# Mutations in an antibody Fv designed against an ABM domain-containing protein

The target was an ABM domain-containing protein from Agaricales.

Target sequence: MGGFEDVPAQTKSGRVITVATLKINPGKEAYFEELITTTKNHALSDKEPGTFTYRTTRVLDKNGKPTGEYIIFEEYAGKAGFQEHAAQPPLQAIMAEKDVIASINLEFADEF

Starting Fv, numbered sequentially along each chain: VH: EVQLQESGPGLVKPSETLSLTCTVSGDSSSINHRNWIRQPPGRALEWMGYILHSGSTYYSLSLRSRITISRDTSKNQYSLRLSSVTAADTAMYYCALLVVTIRAMDYWGQGTTVTVSS VL: DIVLTQSPSSLSASVGDRVTITCRASESSSEFFPPIHHWFQQKPGKAPKLLIYLTDRLESGVPSRFSGSGSGTDFTLTISSLQPEDFATYYCQQVYGNLVTFGQGTKLEIK

Predicted complex (target, then binder):
Amino acid sequence: MGGFEDVPAQTKSGRVITVATLKINPGKEAYFEELITTTKNHALSDKEPGTFTYRTTRVLDKNGKPTGEYIIFEEYAGKAGFQEHAAQPPLQAIMAEKDVIASINLEFADEF
Amino acid sequence: EVQLQESGPGLVKPSETLSLTCTVSGDSSSINHRNWIRQPPGRALEWMGYILHSGSTYYSLSLRSRITISRDTSKNQYSLRLSSVTAADTAMYYCALLVVTIRAMDYWGQGTTVTVSS
Amino acid sequence: DIVLTQSPSSLSASVGDRVTITCRASESSSEFFPPIHHWFQQKPGKAPKLLIYLTDRLESGVPSRFSGSGSGTDFTLTISSLQPEDFATYYCQQVYGNLVTFGQGTKLEIK
């Protein structure tokens, strides 16, 4: 699981694409959305010049209803951009929560 | 304008429970962490603990066995209880908000003195 | 346990002096997310005031004579030209995971 240390040292594109899949504990979804929106707004600001993409999404069931799972699509200026993002205060605040996030999975990808 | 104000009894007898309340106004973001900090006369600041919007609490190791922080979201208040007090618990007590976008305590109350004495 | 040790614990200086206060963490971070460091100023009878956040960023309204630096376990607060209103006690602080730690403080007296 979740695997911040697994970020690739290099990619052919020069960018690191991250797909984060999160399961949120029932009843904590609204609070998580506030936290991740704060993180998104910071990530897309001039305080994080190494972050190019940060899209927060709710996973939907076949009827279009939210499942309580989330997918975050992220794109960074290589490993350094990813590491700079991981160190930022809003993300650290999310990761310090013990009762909000049930699980996290990180997939790293290279665009072709 | 975020404002914090501590309230509660200024005198507590030894072995009893110290109880304080912090009233928070102007904080439109509910995610900022609600902290208690104390400072014995002439001594250093000591972080005591905080409570999250979720209700989760985190306490300093030294106080963990005696401290409870709780919140009442309907009144924009959070509270400190410190059990089994002694003269060593005589201090100025502050409440403060840790702002999550910088993880720093940018807002403080003015403080309230609590004396532990028979 | 992380201990923040400030040096010196107290000092006297004259208006116009350059003052440096250091803060050392007893351990380097081994956790996934690096610790965050701040500096606070506290004047007698007043609550602490955030002075520098995230090691080197000045809080709004803080004069440019204040600066911060550091990395790893060693952090420094500098006042480039001491003013009479800078008489105060200065605290470093670390935020690491769910824990907050203050240094023991440095009392700065103006000669």

All structures and binding effects described here were computed, not observed experimentally.

## VH Ser30→Thr + VL Phe33→His

In the starting design, the first parent, VH Ser30 hydrogen-bonded to target Glu34, and VL Phe33 lay against target Phe4, Ala86, Gln92 and Met95. The mutant was predicted to bind far less avidly than the parent. It could not be placed reliably on the target, possibly because polar histidine suited this largely nonpolar patch poorly.

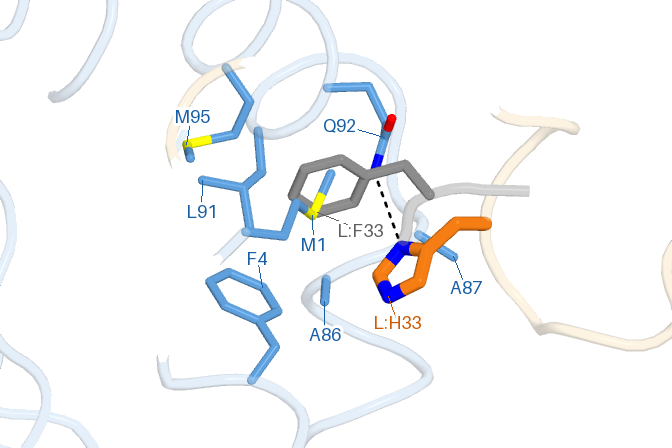
VL Phe33→His, with the old side chain gray, the new one orange, and target residues including Phe4, Gln92 and Met95 blue. Here and below, any dashes link polar atoms that lie close in one sampled model; only those that persist from model to model count as bonds in the text.

## VH Ile31→Ala + VH His53→Leu + VH Ile102→Gln

VH Ile31 contacted target Tyr31, Glu34, Leu35 and Thr38; VH His53 met target Tyr31, and VH Ile102 grazed target Pro89. The computed verdict was unfavorable. The leucine and glutamine kept their predecessors' contacts, but alanine reached only target Glu34, adding a backbone hydrogen bond. Lost hydrophobic packing against target Leu35 was a plausible cause.

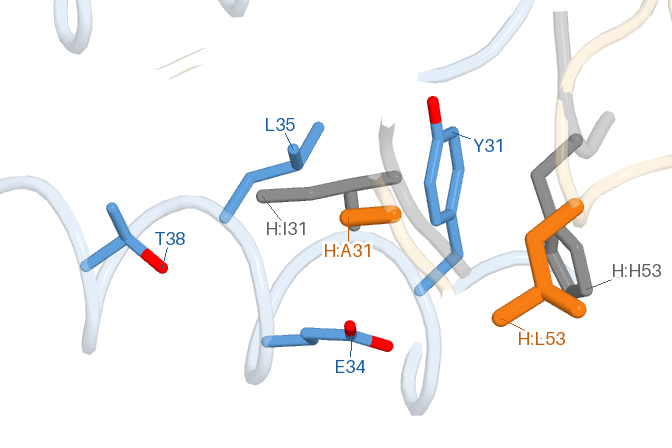
VH Ile31→Ala + VH His53→Leu beside target Tyr31, Glu34, Leu35 and Thr38.

## VH Ser54→Gly + VL Pro34→Val

VH Ser54 rested against target Tyr31, while VL Pro34 touched target Ala87 and made a backbone hydrogen bond to target Gln92. So mutated, the Fv was expected to bind more strongly, and it became the parent.

Valine kept both interactions and added packing against target Gln92; glycine merely brushed target Lys28. Other contacts shifted, with VL Phe32 gaining target Met1 and VL Phe33 losing target Phe4. Either mutation may have let its loop settle more favorably.

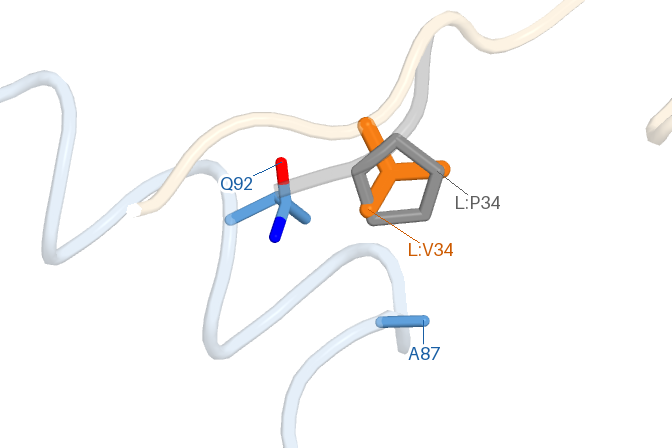
VL Pro34→Val beside target Ala87 and Gln92.

## VH Thr101→Leu + VL Phe32→Leu + VL Val34→Asn

VH Thr101 skimmed target Thr38, His42, Pro89 and Pro90. VL Phe32 contacted target Met1, Phe4 and Met95, and VL Val34 target Ala87 and Gln92; both made backbone hydrogen bonds to that glutamine. Against the parent, modelled binding was much weaker. No dependable complex emerged, although losing nonpolar surface in CDR-L1 may have contributed.

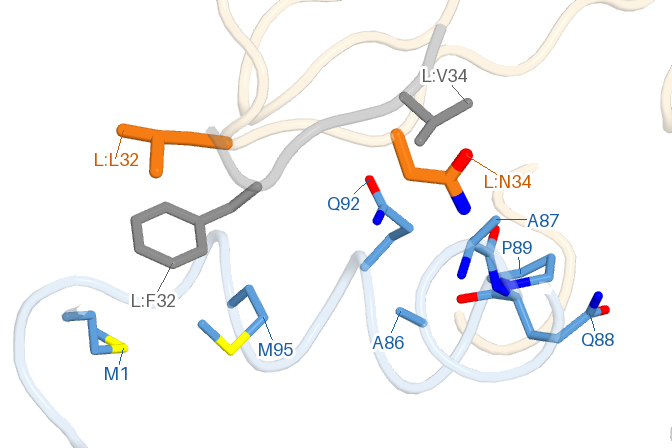
VL Phe32→Leu + VL Val34→Asn, superimposed on the parent's pose, near target Met1, Ala87, Gln92 and Met95.

## VH Val100→Ile + VL Phe33→Glu

VH Val100 touched target Ala93, and VL Phe33 covered target Met95 and Ala96. This mutant was predicted to bind less avidly than the parent. Isoleucine additionally reached target Thr38, but glutamate only grazed target Gln92 and Met95. Replacing a ring with a charge beside nonpolar residues probably outweighed any gain.

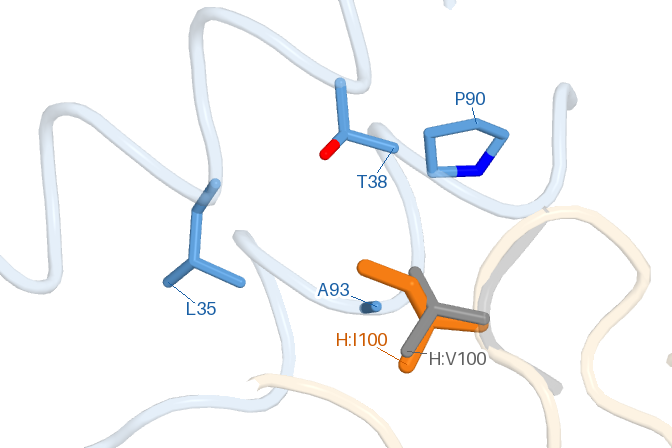
VH Val100→Ile among target Leu35, Thr38, Pro90 and Ala93.

## VH Thr101→Leu + VL Leu54→Met

VH Thr101 lay loosely by target Thr38, His42, Pro89 and Pro90, while VL Leu54 met target Pro89. For this pair, the predicted effect on binding was unfavorable. The new leucine packed against target Thr38, methionine retained target Pro89, and VH Gly54 gained a backbone hydrogen bond to target Lys28. These contacts did not explain the decline.

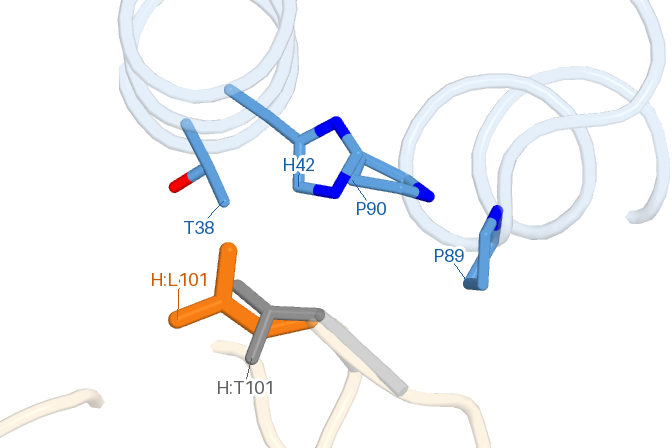
VH Thr101→Leu near target Thr38, His42, Pro89 and Pro90.

## VL Phe33→Ile

The parent's VL Phe33 lay across target Met95 and Ala96. With this mutation alone, the Fv was expected to bind less strongly. Isoleucine held only target Met95, and neighboring VL Phe32 lost target Met1, although CDR-H2 gained contacts. Hydrophobicity alone thus seemed insufficient: the broad ring probably covered surface that a smaller, branched side chain could not.

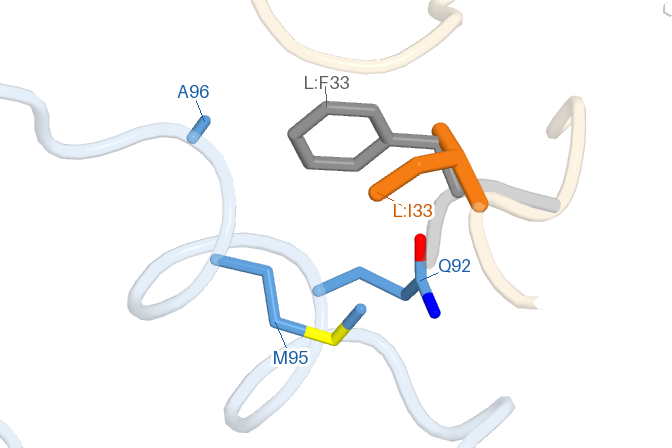
VL Phe33→Ile beside target Gln92, Met95 and Ala96.

## VL Gly97→Glu

VL Gly97, in CDR-L3, scarcely reached target Ala96. Compared with the parent, the variant was predicted to bind more tightly and was carried forward. Glutamate packed against that alanine with no salt bridge apparent, suggesting that the benefit came from its methylene groups or a less flexible backbone.

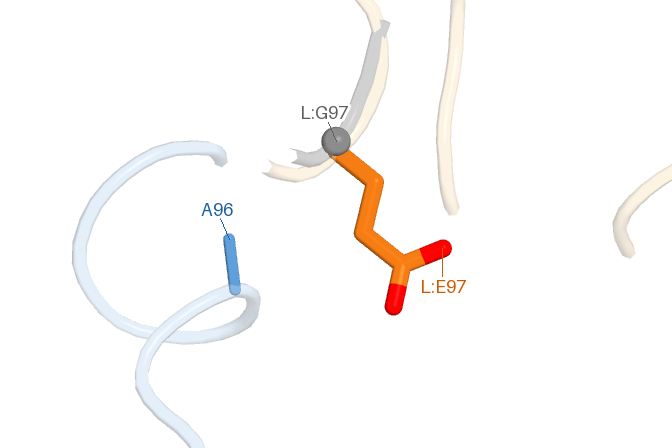
VL Gly97→Glu beside target Ala96.

## VH Ile31→Tyr + VL Leu54→Glu

VH Ile31 sat against target Tyr31, Glu34, Leu35 and Thr38, and VL Leu54 against target Pro89. The mutant was expected to bind far less avidly than the parent. The new tyrosine lost target Tyr31 but hydrogen-bonded to target Thr38, while glutamate stayed on target Pro89. Excess bulk against the helix, or the cost of desolvating a carboxylate beside proline, could have been responsible.

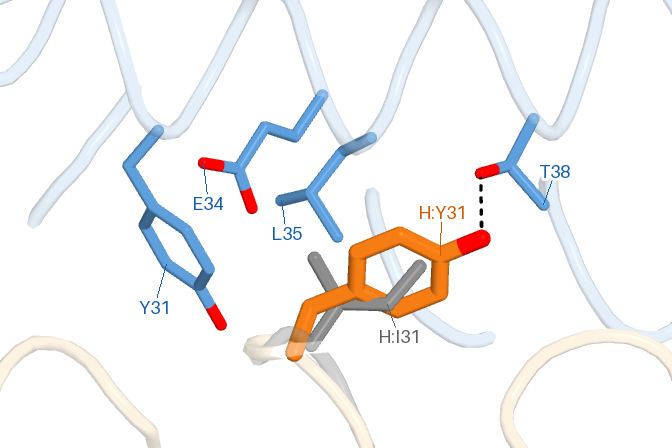
VH Ile31→Tyr beside target Tyr31, Glu34, Leu35 and Thr38.

## VH Gly54→Ser + VL Ile36→Phe

VH Gly54 brushed target Lys28, and VL Ile36 contacted target Pro89. Here the computed verdict was strongly unfavorable. No trustworthy binding arrangement was obtained, so contacts could not show whether one mutation or their combination was responsible.

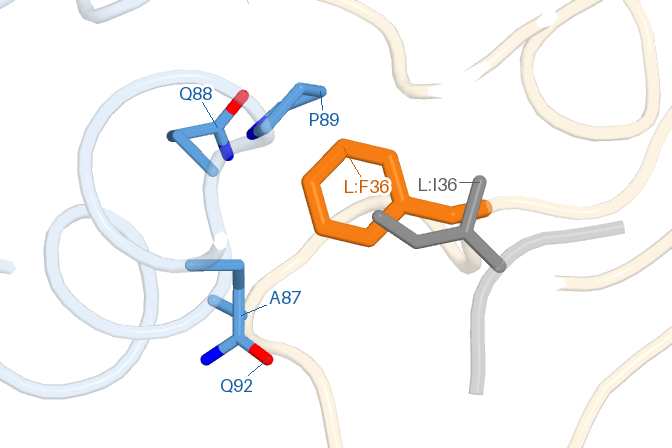
VL Ile36→Phe, superimposed on the parent's pose, near target Ala87, Gln88, Pro89 and Gln92.

## VH Val99→Thr + VH Ile102→Val + VH Arg103→Leu

In CDR-H3, VH Val99 had no persistent target contact, VH Ile102 grazed target Pro89, and VH Arg103 spanned target Pro89, Gln92 and Ala93. With these mutations, the Fv was predicted to bind less strongly. Threonine and valine behaved like their predecessors, but leucine kept only target Pro89. Hydrogen bonds shifted in CDR-H2, and VL Phe32 lost its bond to target Gln92. Arginine's long reach probably mattered.

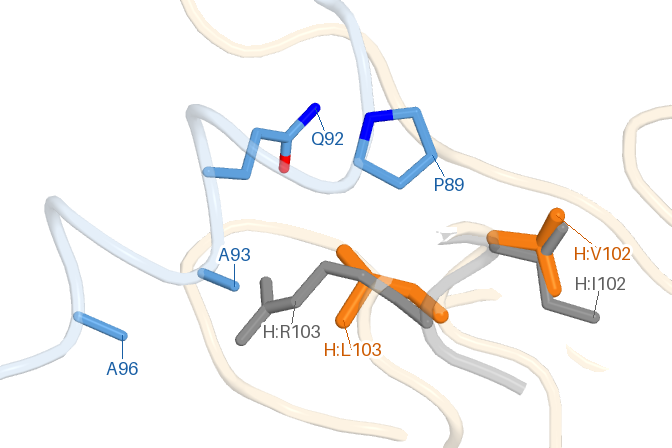
VH Arg103→Leu + VH Ile102→Val near target Pro89, Gln92, Ala93 and Ala96.

## VH Ile31→Val + VH Val100→Asn + VL Ile36→Phe

VH Ile31 touched target Tyr31, Glu34, Leu35 and Thr38; VH Val100 met target Ala93, and VL Ile36 target Pro89. Relative to the parent, modelled binding was tighter, and the variant replaced it.

Valine retained target Glu34 and Leu35, asparagine moved onto target Pro90, and phenylalanine bridged target Pro89 and Gln92. VL Asn98 also gained a hydrogen bond to the backbone of target Ala96. Broader coverage around the prolines may have helped, but no mutation was isolated, and the same phenylalanine had fared badly alongside VH Gly54→Ser.

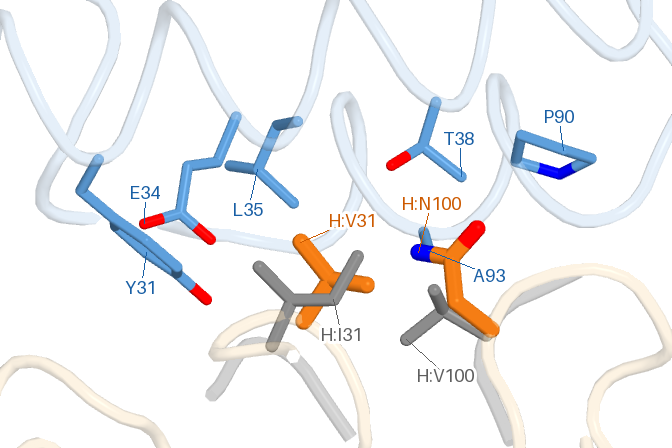
VH Ile31→Val + VH Val100→Asn near target Glu34, Leu35, Pro90 and Ala93.

## VH Asn100→Val + VH Arg103→Tyr + VL Glu97→Gly

VH Asn100 contacted target Pro90, VH Arg103 target Pro89 and Ala93, and VL Glu97 target Ala96. The mutant was predicted to bind less avidly than the parent. Valine returned to target Ala93 and tyrosine kept arginine's partners, but glycine hardly touched target Ala96. Removing the glutamate, which had helped on its own, likely contributed.

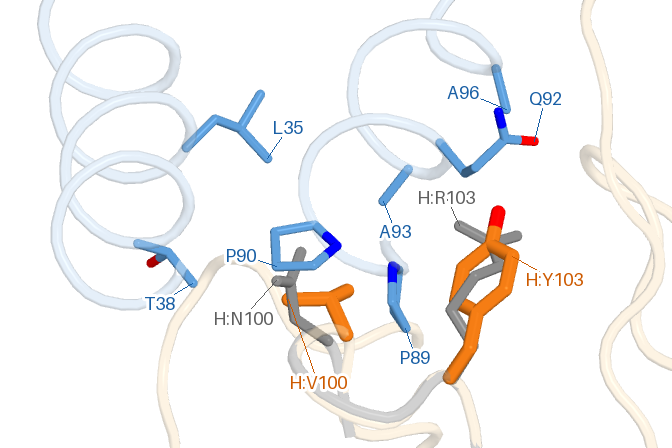
VH Arg103→Tyr + VH Asn100→Val near target Pro89, Pro90 and Ala93.

## VH Ser56→His + VH Arg103→Leu + VL Val34→Gln

VH Ser56 hydrogen-bonded to target Asp99, VH Arg103 lay along target Pro89 and Ala93, and VL Val34 engaged target Ala87 and Gln92. The computed verdict was markedly unfavorable. Histidine kept the hydrogen bond and added target Lys98, while glutamine preserved valine's contacts. However, leucine lost target Ala93, and VL Phe32 lost target Phe4 and Met95. This reduced nonpolar packing may have driven the decline.

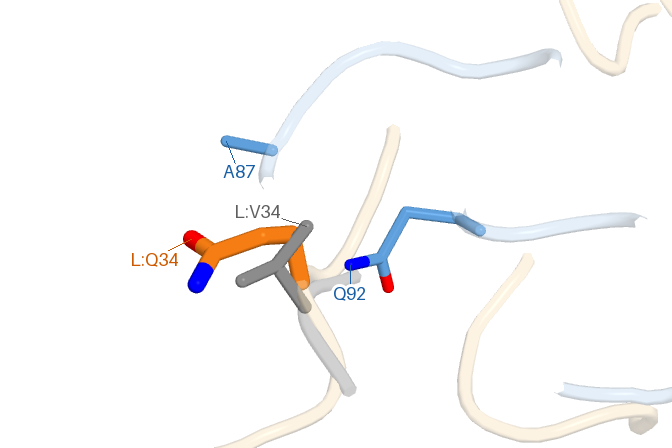
VL Val34→Gln beside target Ala87 and Gln92.

## The resulting design and the target's preferences

The best design carried VH Ile31→Val + VH Ser54→Gly + VH Val100→Asn + VL Pro34→Val + VL Ile36→Phe + VL Gly97→Glu. It was predicted to bind far better than the starting Fv, through a confidently modelled interface.

Final sequence: VH: EVQLQESGPGLVKPSETLSLTCTVSGDSSSVNHRNWIRQPPGRALEWMGYILHGGSTYYSLSLRSRITISRDTSKNQYSLRLSSVTAADTAMYYCALLVNTIRAMDYWGQGTTVTVSS VL: DIVLTQSPSSLSASVGDRVTITCRASESSSEFFVPFHHWFQQKPGKAPKLLIYLTDRLESGVPSRFSGSGSGTDFTLTISSLQPEDFATYYCQQVYENLVTFGQGTKLEIK

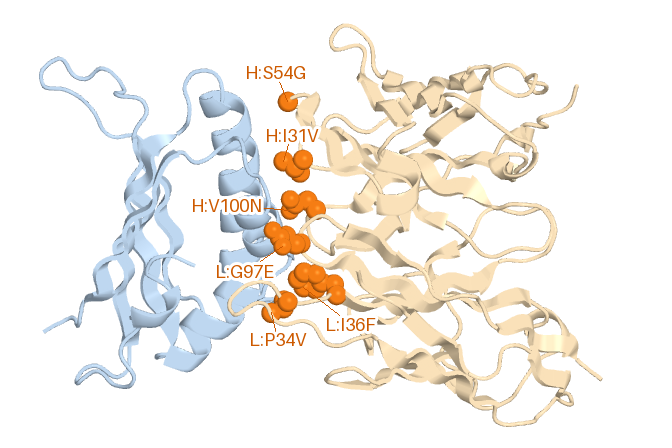
The final complex, with the target pale blue, the Fv pale orange and side chains differing from the start as orange spheres.

The predictions favored extensive packing over the target's Ala87–Ala96 stretch and N-terminus. In VL, this meant phenylalanines at 32 and 33 around target Met95, valine at 34 beside target Gln92, nonpolar side chains at 36 and 54 on target Pro89, and glutamate rather than glycine at 97 against target Ala96. In VH, it meant a medium-sized branched residue at 31 against target Leu35 and a long arginine at 103 across target Pro89 and Ala93. Hydrogen bonds from VH Ser30, VH Ser56 and VL Asn98 to target Glu34, Asp99 and Ala96, respectively, accompanied this packing.

Only VL 33 and 97 were tested singly, so the other preferences were less certain. With that caveat, the predictions argued against replacing the CDR-L1 phenylalanines at VL 32 and 33, placing polar or charged residues at VL 34 or 54, using alanine or tyrosine at VH 31, and introducing leucine at VH 101 or 103.